Editing a minibinder against Mediator complex subunit 9

A lone histidine supplies the only aromatic ring in a helical site rich in leucine and valine. The site belongs to Mediator complex subunit 9 from Penicillium, the target of a 65-residue, two-helix minibinder. Every structure and outcome here is computed, and none has been tested experimentally.

Target sequence: MSSSTQNPSNASQCVKPSSVNSDGLRKLLNLVNMLASSPESQTVSTMLEEIVHQHEQVHARDEELKKAQDQVLELKERNRVAIEEMFAANESEKATQKDVPDRIESLYASVNQRDKRLTEYYKEVQGLASK

Starting binder: MSKKKTKKKYSNPKKFDKKYMILKSQADELVAIQKNKGANEPEFKKALKELIKDLKSFKFALKEI

The predicted pose of the binder on its target:
Amino acid sequence: MSSSTQNPSNASQCVKPSSVNSDGLRKLLNLVNMLASSPESQTVSTMLEEIVHQHEQVHARDEELKKAQDQVLELKERNRVAIEEMFAANESEKATQKDVPDRIESLYASVNQRDKRLTEYYKEVQGLASK
Amino acid sequence: MSKKKTKKKYSNPKKFDKKYMILKSQADELVAIQKNKGANEPEFKKALKELIKDLKSFKFALKEI
Repeated sequence: MSSSTQNPSNASQCVKPSSVNSDGLRKLLNLVNMLASSPESQTVSTMLEEIVHQHEQVHARDEELKKAQDQVLELKERNRVAIEEMFAANESEKATQKDVPDRIESLYASVNQRDKRLTEYYKEVQGLASK
Repeated sequence: MSKKKTKKKYSNPKKFDKKYMILKSQADELVAIQKNKGANEPEFKKALKELIKDLKSFKFALKEI
């Protein structure tokens, strides 16, 4: 289940130009094309065709912008989750790493103890050689 | 207030709806004049010229977004 308890009312309050769309403008163009041919009616038809084209370009850009905005929001959420996972892993690693210095210290102590024993054996050997 | 600035680029679909309704009304009027009186009437040519003016206004408004 996606965490969709929030109502996307903020996104839905984005105005929808429901009356100003390609269908309405094309219906207007069809109406104008029924008019008697004249230089003026041809000018109207040409201008409406340009307007329809321009509106479709604006609408396509708006759709691409919305897709990009949705992608940004998704990436922000993914990033937030990834950061939380990094913090959790880091805390787990800190707990694991807490033992490493103690283990290294124990190893040094063991080496030093062996070194002392070797020194004691060397002195013992030296003492035997002098008799 | 900065609220005036927000209507310029993205926030005034009611302005476009209003302009569209004006254009539709003008187109309906032109159809009616042609049907009832004919396309040779001075009234018809005058109404066409008004529609051209309003289309120019609509086109410029569309470019602002």

Each variant edits the incumbent, the best binder so far, which stays in place unless beaten. Three-letter names denote target residues unless marked as the binder's.

1. Does changing aspartate 17 to tyrosine, aspartate 28 to arginine and lysine 59 to asparagine make association less stable? The originals respectively hydrogen-bond to Val20's backbone, graze Leu31 and salt-bridge Glu50. Yes, predicted stability falls. The tyrosine rests on Ser18, and the hydrogen bond and salt bridge vanish, so lost polar pairing may contribute.

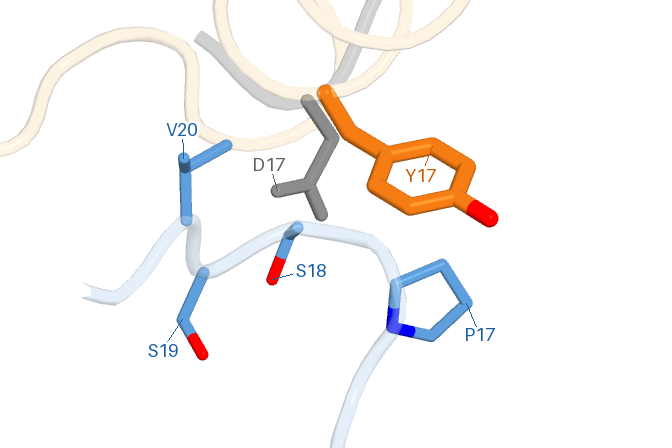
Aspartate 17 to tyrosine near Ser18 and Val20, with the old side chain gray, the new orange and the target blue. Here and below, any dashes link polar atoms that lie close in one sampled model; the description keeps to bonds found in a majority of the models.

2. How does changing tyrosine 20 to phenylalanine and phenylalanines 44 and 58 to tyrosine alter recognition? Position 20 hydrogen-bonds to Gly24's backbone, 44 touches Leu35, and 58 meets Leu25 and Ile51. Predicted recognition improves, and these edits are kept. Binder Phe20 still covers Gly24 and Leu25, while binder Tyr58 hydrogen-bonds to His55, plausibly anchoring the second helix.

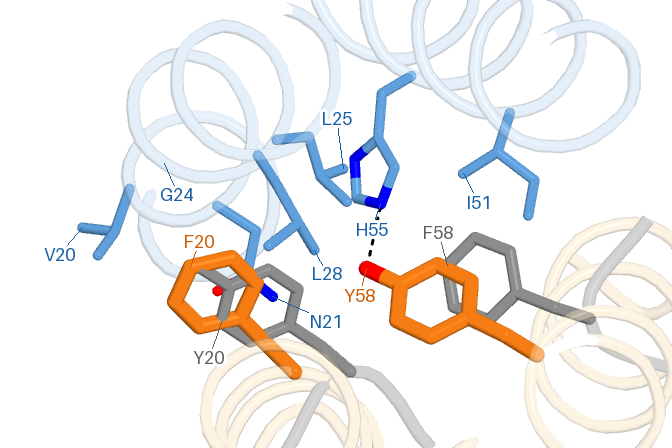
Tyrosine 20 to phenylalanine and phenylalanine 58 to tyrosine, with Gly24, Leu25, Ile51 and His55.

3. Does changing leucine 55 to phenylalanine, lysine 63 to asparagine and isoleucine 65 to methionine make a better binder? The leucine nestles among Val44, Met47, Leu48 and Ile51, the lysine grazes Gln54, and the isoleucine's backbone hydrogen-bonds to Arg61. No, it is predicted to be far poorer. The ring loses Val44 and Ile51, suggesting a shape mismatch, and both other positions disengage.

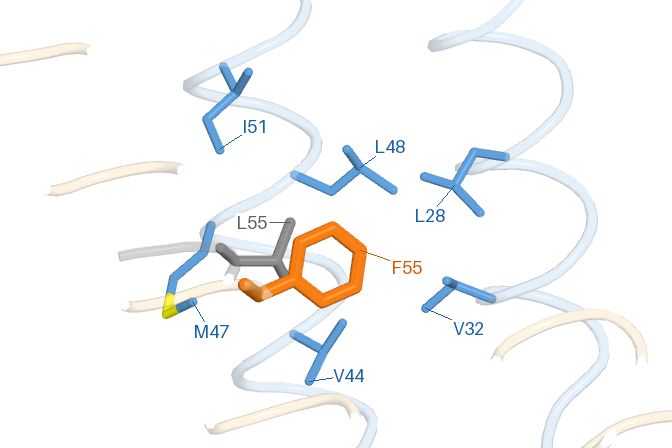
Leucine 55 to phenylalanine, with Val44, Met47, Leu48 and Ile51.

4. Might changing lysine 9 to leucine, alanine 27 to aspartate and isoleucine 52 to alanine weaken binding? The lysine has no steady partner, the alanine touches Leu28, and the isoleucine spans Glu40, Thr43 and Val44. Yes, predicted binding is far weaker. No reliable pose emerges; charge beside a leucine and lost hydrophobic bulk are plausible causes.

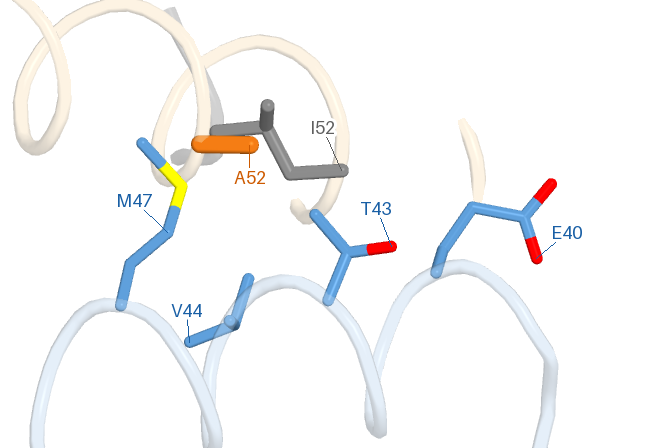
Isoleucine 52 to alanine, with Glu40, Thr43 and Val44.

5. Should changing phenylalanine 16 to arginine, alanine 39 to serine and leucine 55 to valine be avoided? The first two graze Asn21 and Ala36, and the leucine occupies its hydrophobic cluster. Yes, modelled binding drops. Valine misses Val44 and Ile51, probably being too short, and binder Tyr58 loses His55.

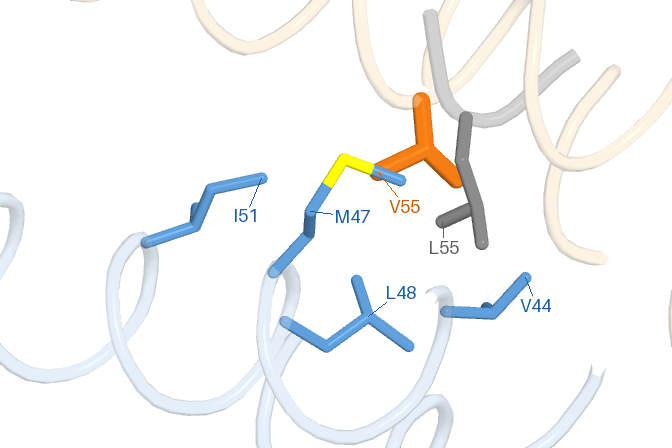
Leucine 55 to valine, with Val44, Met47, Leu48 and Ile51.

6. Does changing leucine 23 to phenylalanine, aspartate 28 to glycine, leucine 55 to tryptophan and tyrosine 58 to valine disrupt association? The first two brush Leu28 and Leu31; the others cover the stretch from Val44 to His55. Yes, predicted association suffers severely. The pose is uncertain, but tryptophan may crowd the cluster, and valine lacks tyrosine's hydroxyl.

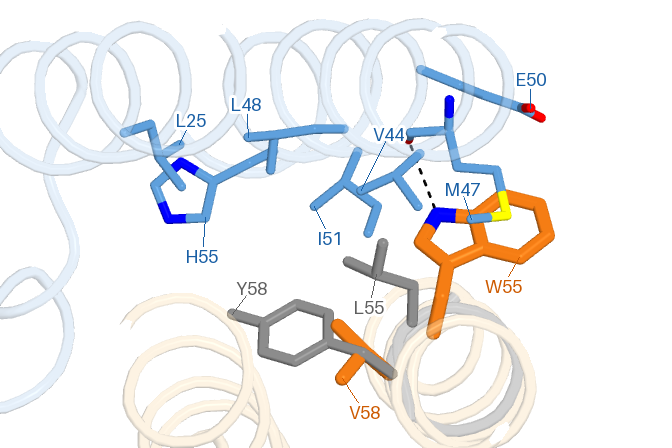
Leucine 55 to tryptophan and tyrosine 58 to valine, with Met47, Ile51 and His55.

7. Does changing aspartate 17 to threonine, phenylalanine 20 to leucine, leucine 30 to tyrosine and leucine 48 to isoleucine destabilise association? Position 17 grazes Asn21, 20 covers Gly24 and Leu25, 30 meets Leu35, and 48 touches Glu40 and Ser41. Yes, computed stability falls sharply. Without a dependable pose the cause is unclear, though a flat ring may fit best over Gly24.

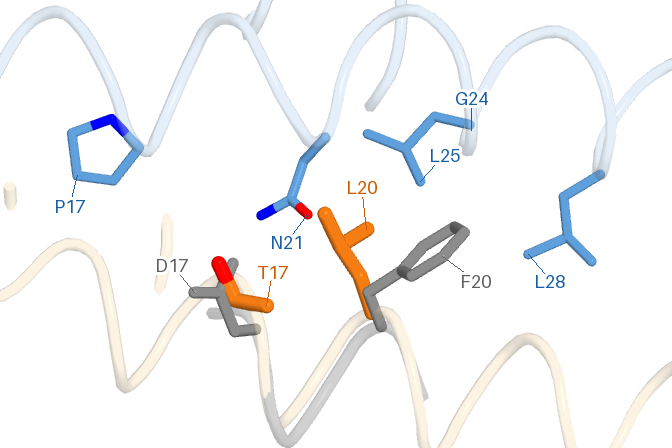
Phenylalanine 20 to leucine and aspartate 17 to threonine, overlaid on the earlier pose near Asn21, Gly24 and Leu25.

8. How does changing phenylalanine 16 to arginine, lysine 49 to histidine and isoleucine 65 to tyrosine alter recognition? The first two skim Asn21 and Glu40, while the isoleucine's backbone holds Arg61. Predicted recognition worsens greatly. The arginine and histidine make only glancing contact and the tyrosine finds no lasting partner, so a loosened terminus may contribute.

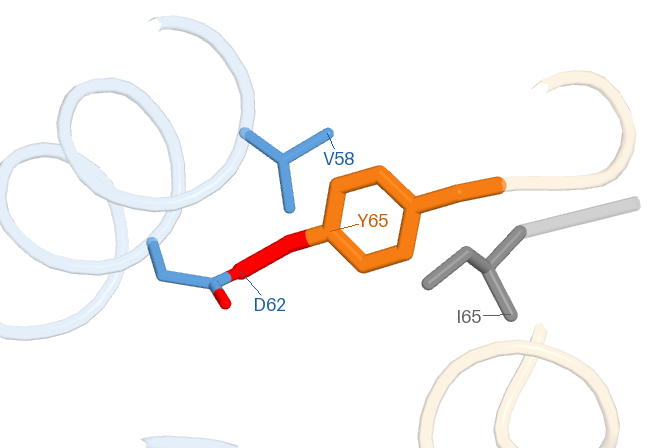
Isoleucine 65 to tyrosine, with Val58 and Asp62.

9. Does changing alanine 27 to leucine, tyrosine 44 to valine and leucine 62 to valine beat the incumbent? Position 27 touches Leu28, 44 brushes Leu35 and Ala36, and 62 meets Ile51, Gln54 and His55. No, the binder is predicted to be poorer. The new leucine adds Leu31 and Val32, but 44 disengages and 62 keeps only Gln54, perhaps outweighing that gain.

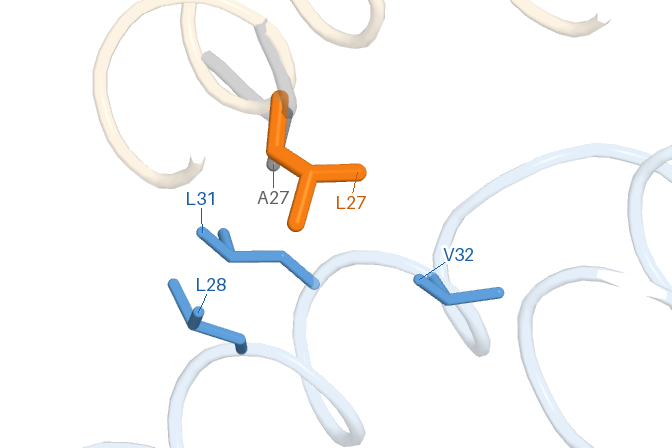
Alanine 27 to leucine, with Leu28, Leu31 and Val32.

10. Might changing lysine 24 to glutamate, leucine 30 to isoleucine and lysine 59 to serine weaken binding? The originals graze Leu28, touch Leu35 and salt-bridge Glu50. Not weaker, just about equivalent in the prediction. Isoleucine retains Leu35, and serine touches Ile51 without reaching Glu50. That bridge seems dispensable, though one regained between binder Lys45 and Glu40 may compensate.

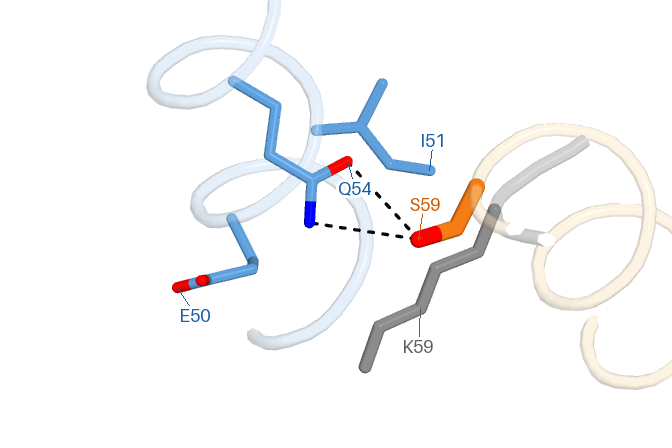
Lysine 59 to serine, with Glu50, Ile51 and Gln54.

11. Should changing proline 13 to glutamate, serine 25 to alanine, alanine 27 to valine and lysine 59 to serine be avoided? Position 13 touches Pro17, 25 has no steady partner, 27 meets Leu28, and 59 pairs with Glu50. No, predicted binding rises, making this the incumbent. Valine reaches Leu28, Leu31 and Val32, plausibly filling a hydrophobic gap. The edits at 13 and 25 make little or no contact but may steady the helix.

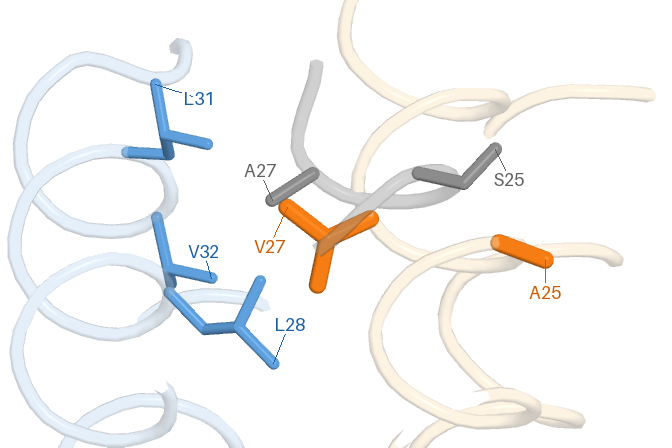
Alanine 27 to valine and serine 25 to alanine, with Leu28, Leu31 and Val32.

12. Does changing glutamine 34 to tyrosine, isoleucine 52 to valine, tyrosine 58 to arginine and leucine 62 to valine disrupt association? Position 34 hydrogen-bonds to Ala36's backbone, 52 spans Glu40, Thr43 and Val44, and 58 and 62 meet His55. Yes, modelled association is badly disrupted. The pose shifts, position 52 keeps only Glu40, and the arginine disengages, suggesting that the second helix sits poorly.

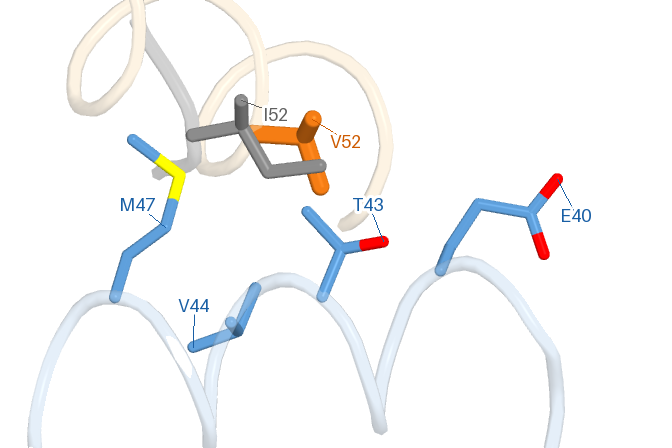
Isoleucine 52 to valine, with Glu40, Thr43 and Val44.

13. Does changing glutamate 13 to lysine, valine 31 to isoleucine and lysine 49 to histidine make association less stable? The originals only brush Ser18, Leu35 and Glu40. No, predicted stability is about the same. The replacements settle against Ser19, Leu31 and Glu40, gains that may be minor or offset by binder Leu55 losing Leu48.

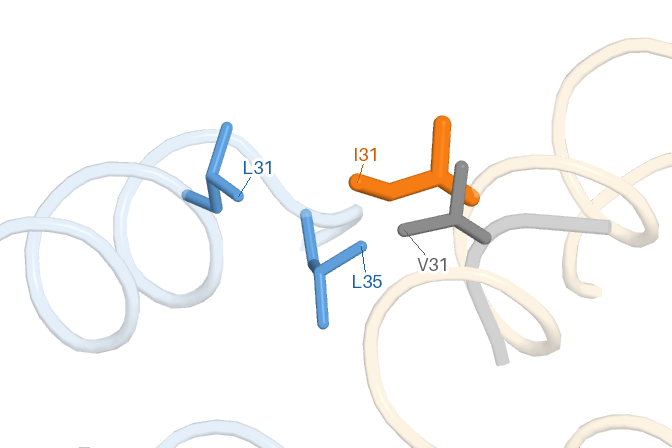
Valine 31 to isoleucine, with Leu31 and Leu35.

14. How does changing lysine 9 to arginine, phenylalanine 16 to leucine and glutamine 34 to histidine alter recognition? The first two skim Asp62 and Asn21; the glutamine touches Leu35 and hydrogen-bonds to Ala36's backbone. Predicted recognition improves, and these edits carry forward. Arginine salt-bridges Asp62 despite the like charge of nearby Arg61, while histidine keeps the hydrogen bond and adds packing against Ala36. Either could help.

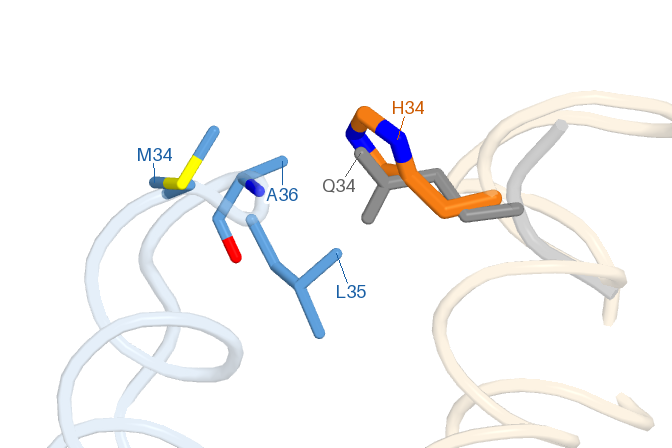
Glutamine 34 to histidine, with Met34, Leu35 and Ala36.

15. Does changing histidine 34 to glutamate, lysine 46 to glutamine and isoleucine 52 to methionine make a better binder? The histidine holds Leu35 and Ala36, the lysine lacks a steady partner, and the isoleucine spans Glu40, Thr43, Val44 and Met47. No, the two are predicted to be on par. Glutamate preserves the backbone hydrogen bond and methionine the packing, which probably explains the tie.

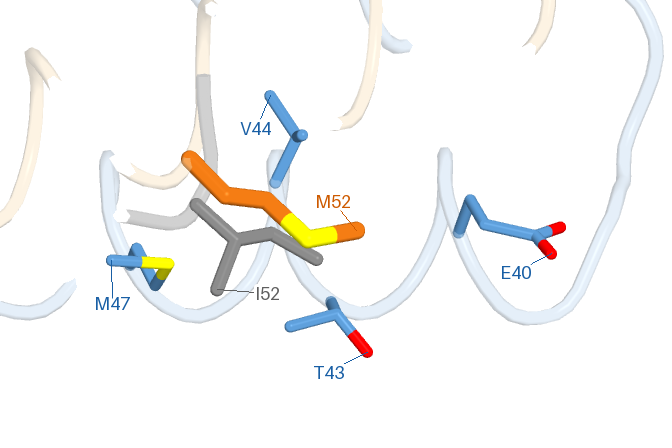
Isoleucine 52 to methionine, with Glu40, Thr43, Val44 and Met47.

16. Might changing leucine 55 to isoleucine, serine 59 to tyrosine and isoleucine 65 to threonine weaken binding? The first two touch Ile51, and the last holds Val58 and Arg61. Yes, predicted binding is weaker. The tyrosine keeps Ile51, but position 55 loses it, perhaps through its altered branching, and the threonine disengages.

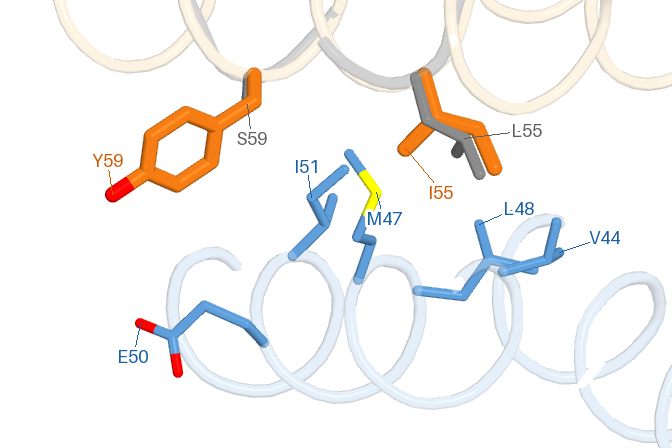
Leucine 55 to isoleucine and serine 59 to tyrosine near Met47 and Ile51, with the old binder overlaid on the new pose.

17. Should changing aspartate 17 to glutamate, lysine 45 to arginine, lysine 56 to glycine and tyrosine 58 to arginine be avoided? Position 17 hydrogen-bonds to Asn21, 45 pairs with Glu40, 56 touches Met47, and 58 hydrogen-bonds to Asn21 and His55. Yes, predicted binding drops steeply. The Glu40 bridge survives, but glutamate moves to Pro17, glycine only grazes Met47, and position 58 disengages. The lost hydrogen bonds likely matter, and glycine may loosen the helix.

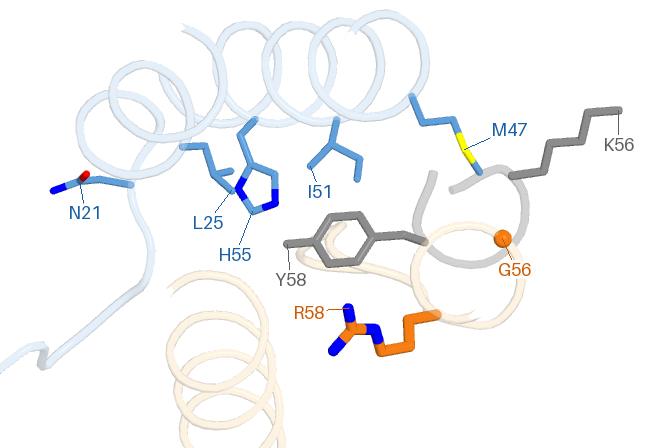
Tyrosine 58 to arginine and lysine 56 to glycine, with Asn21, Met47 and His55.

The best design is variant 14, which includes the edits of variants 2 and 11 and is predicted to bind far better than the start.

Final binder: MSKKKTKKRYSNEKKLDKKFMILKAQVDELVAIHKNKGANEPEYKKALKELIKDLKSYSFALKEI

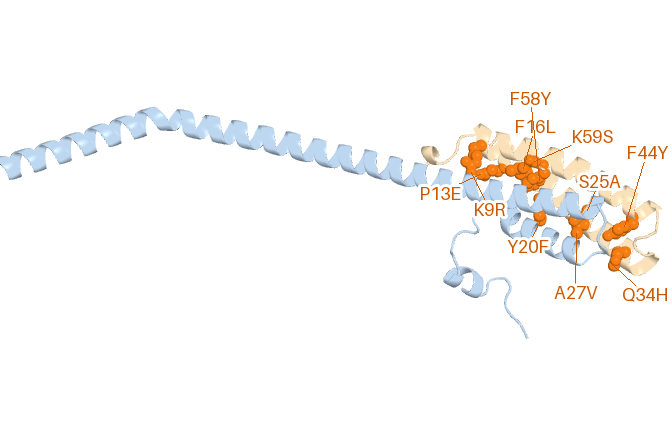
The final complex, with the target pale blue, the binder pale orange and side chains that differ from the start as orange spheres.

The predictions favor a closely fitted hydrophobic core with polar anchors, although grouped edits leave individual credit uncertain. On the binder's second helix, they favor leucine at 55 among Val44, Met47, Leu48 and Ile51, isoleucine or methionine at 52, and tyrosine at 58 to reach Asn21 and His55. On the first, they favor phenylalanine at 20 over Gly24 and valine at 27 against Leu28, Leu31 and Val32. Around that core, they favor arginine at 9 for Asp62, aspartate at 17 for Asn21, a hydrogen-bonding side chain at 34 for Ala36, leucine at 62 and isoleucine at 65. They argue against reshaping position 55, shrinking 52 or 62, placing charge at 16 or 27, and replacing binder Tyr58 or Ile65.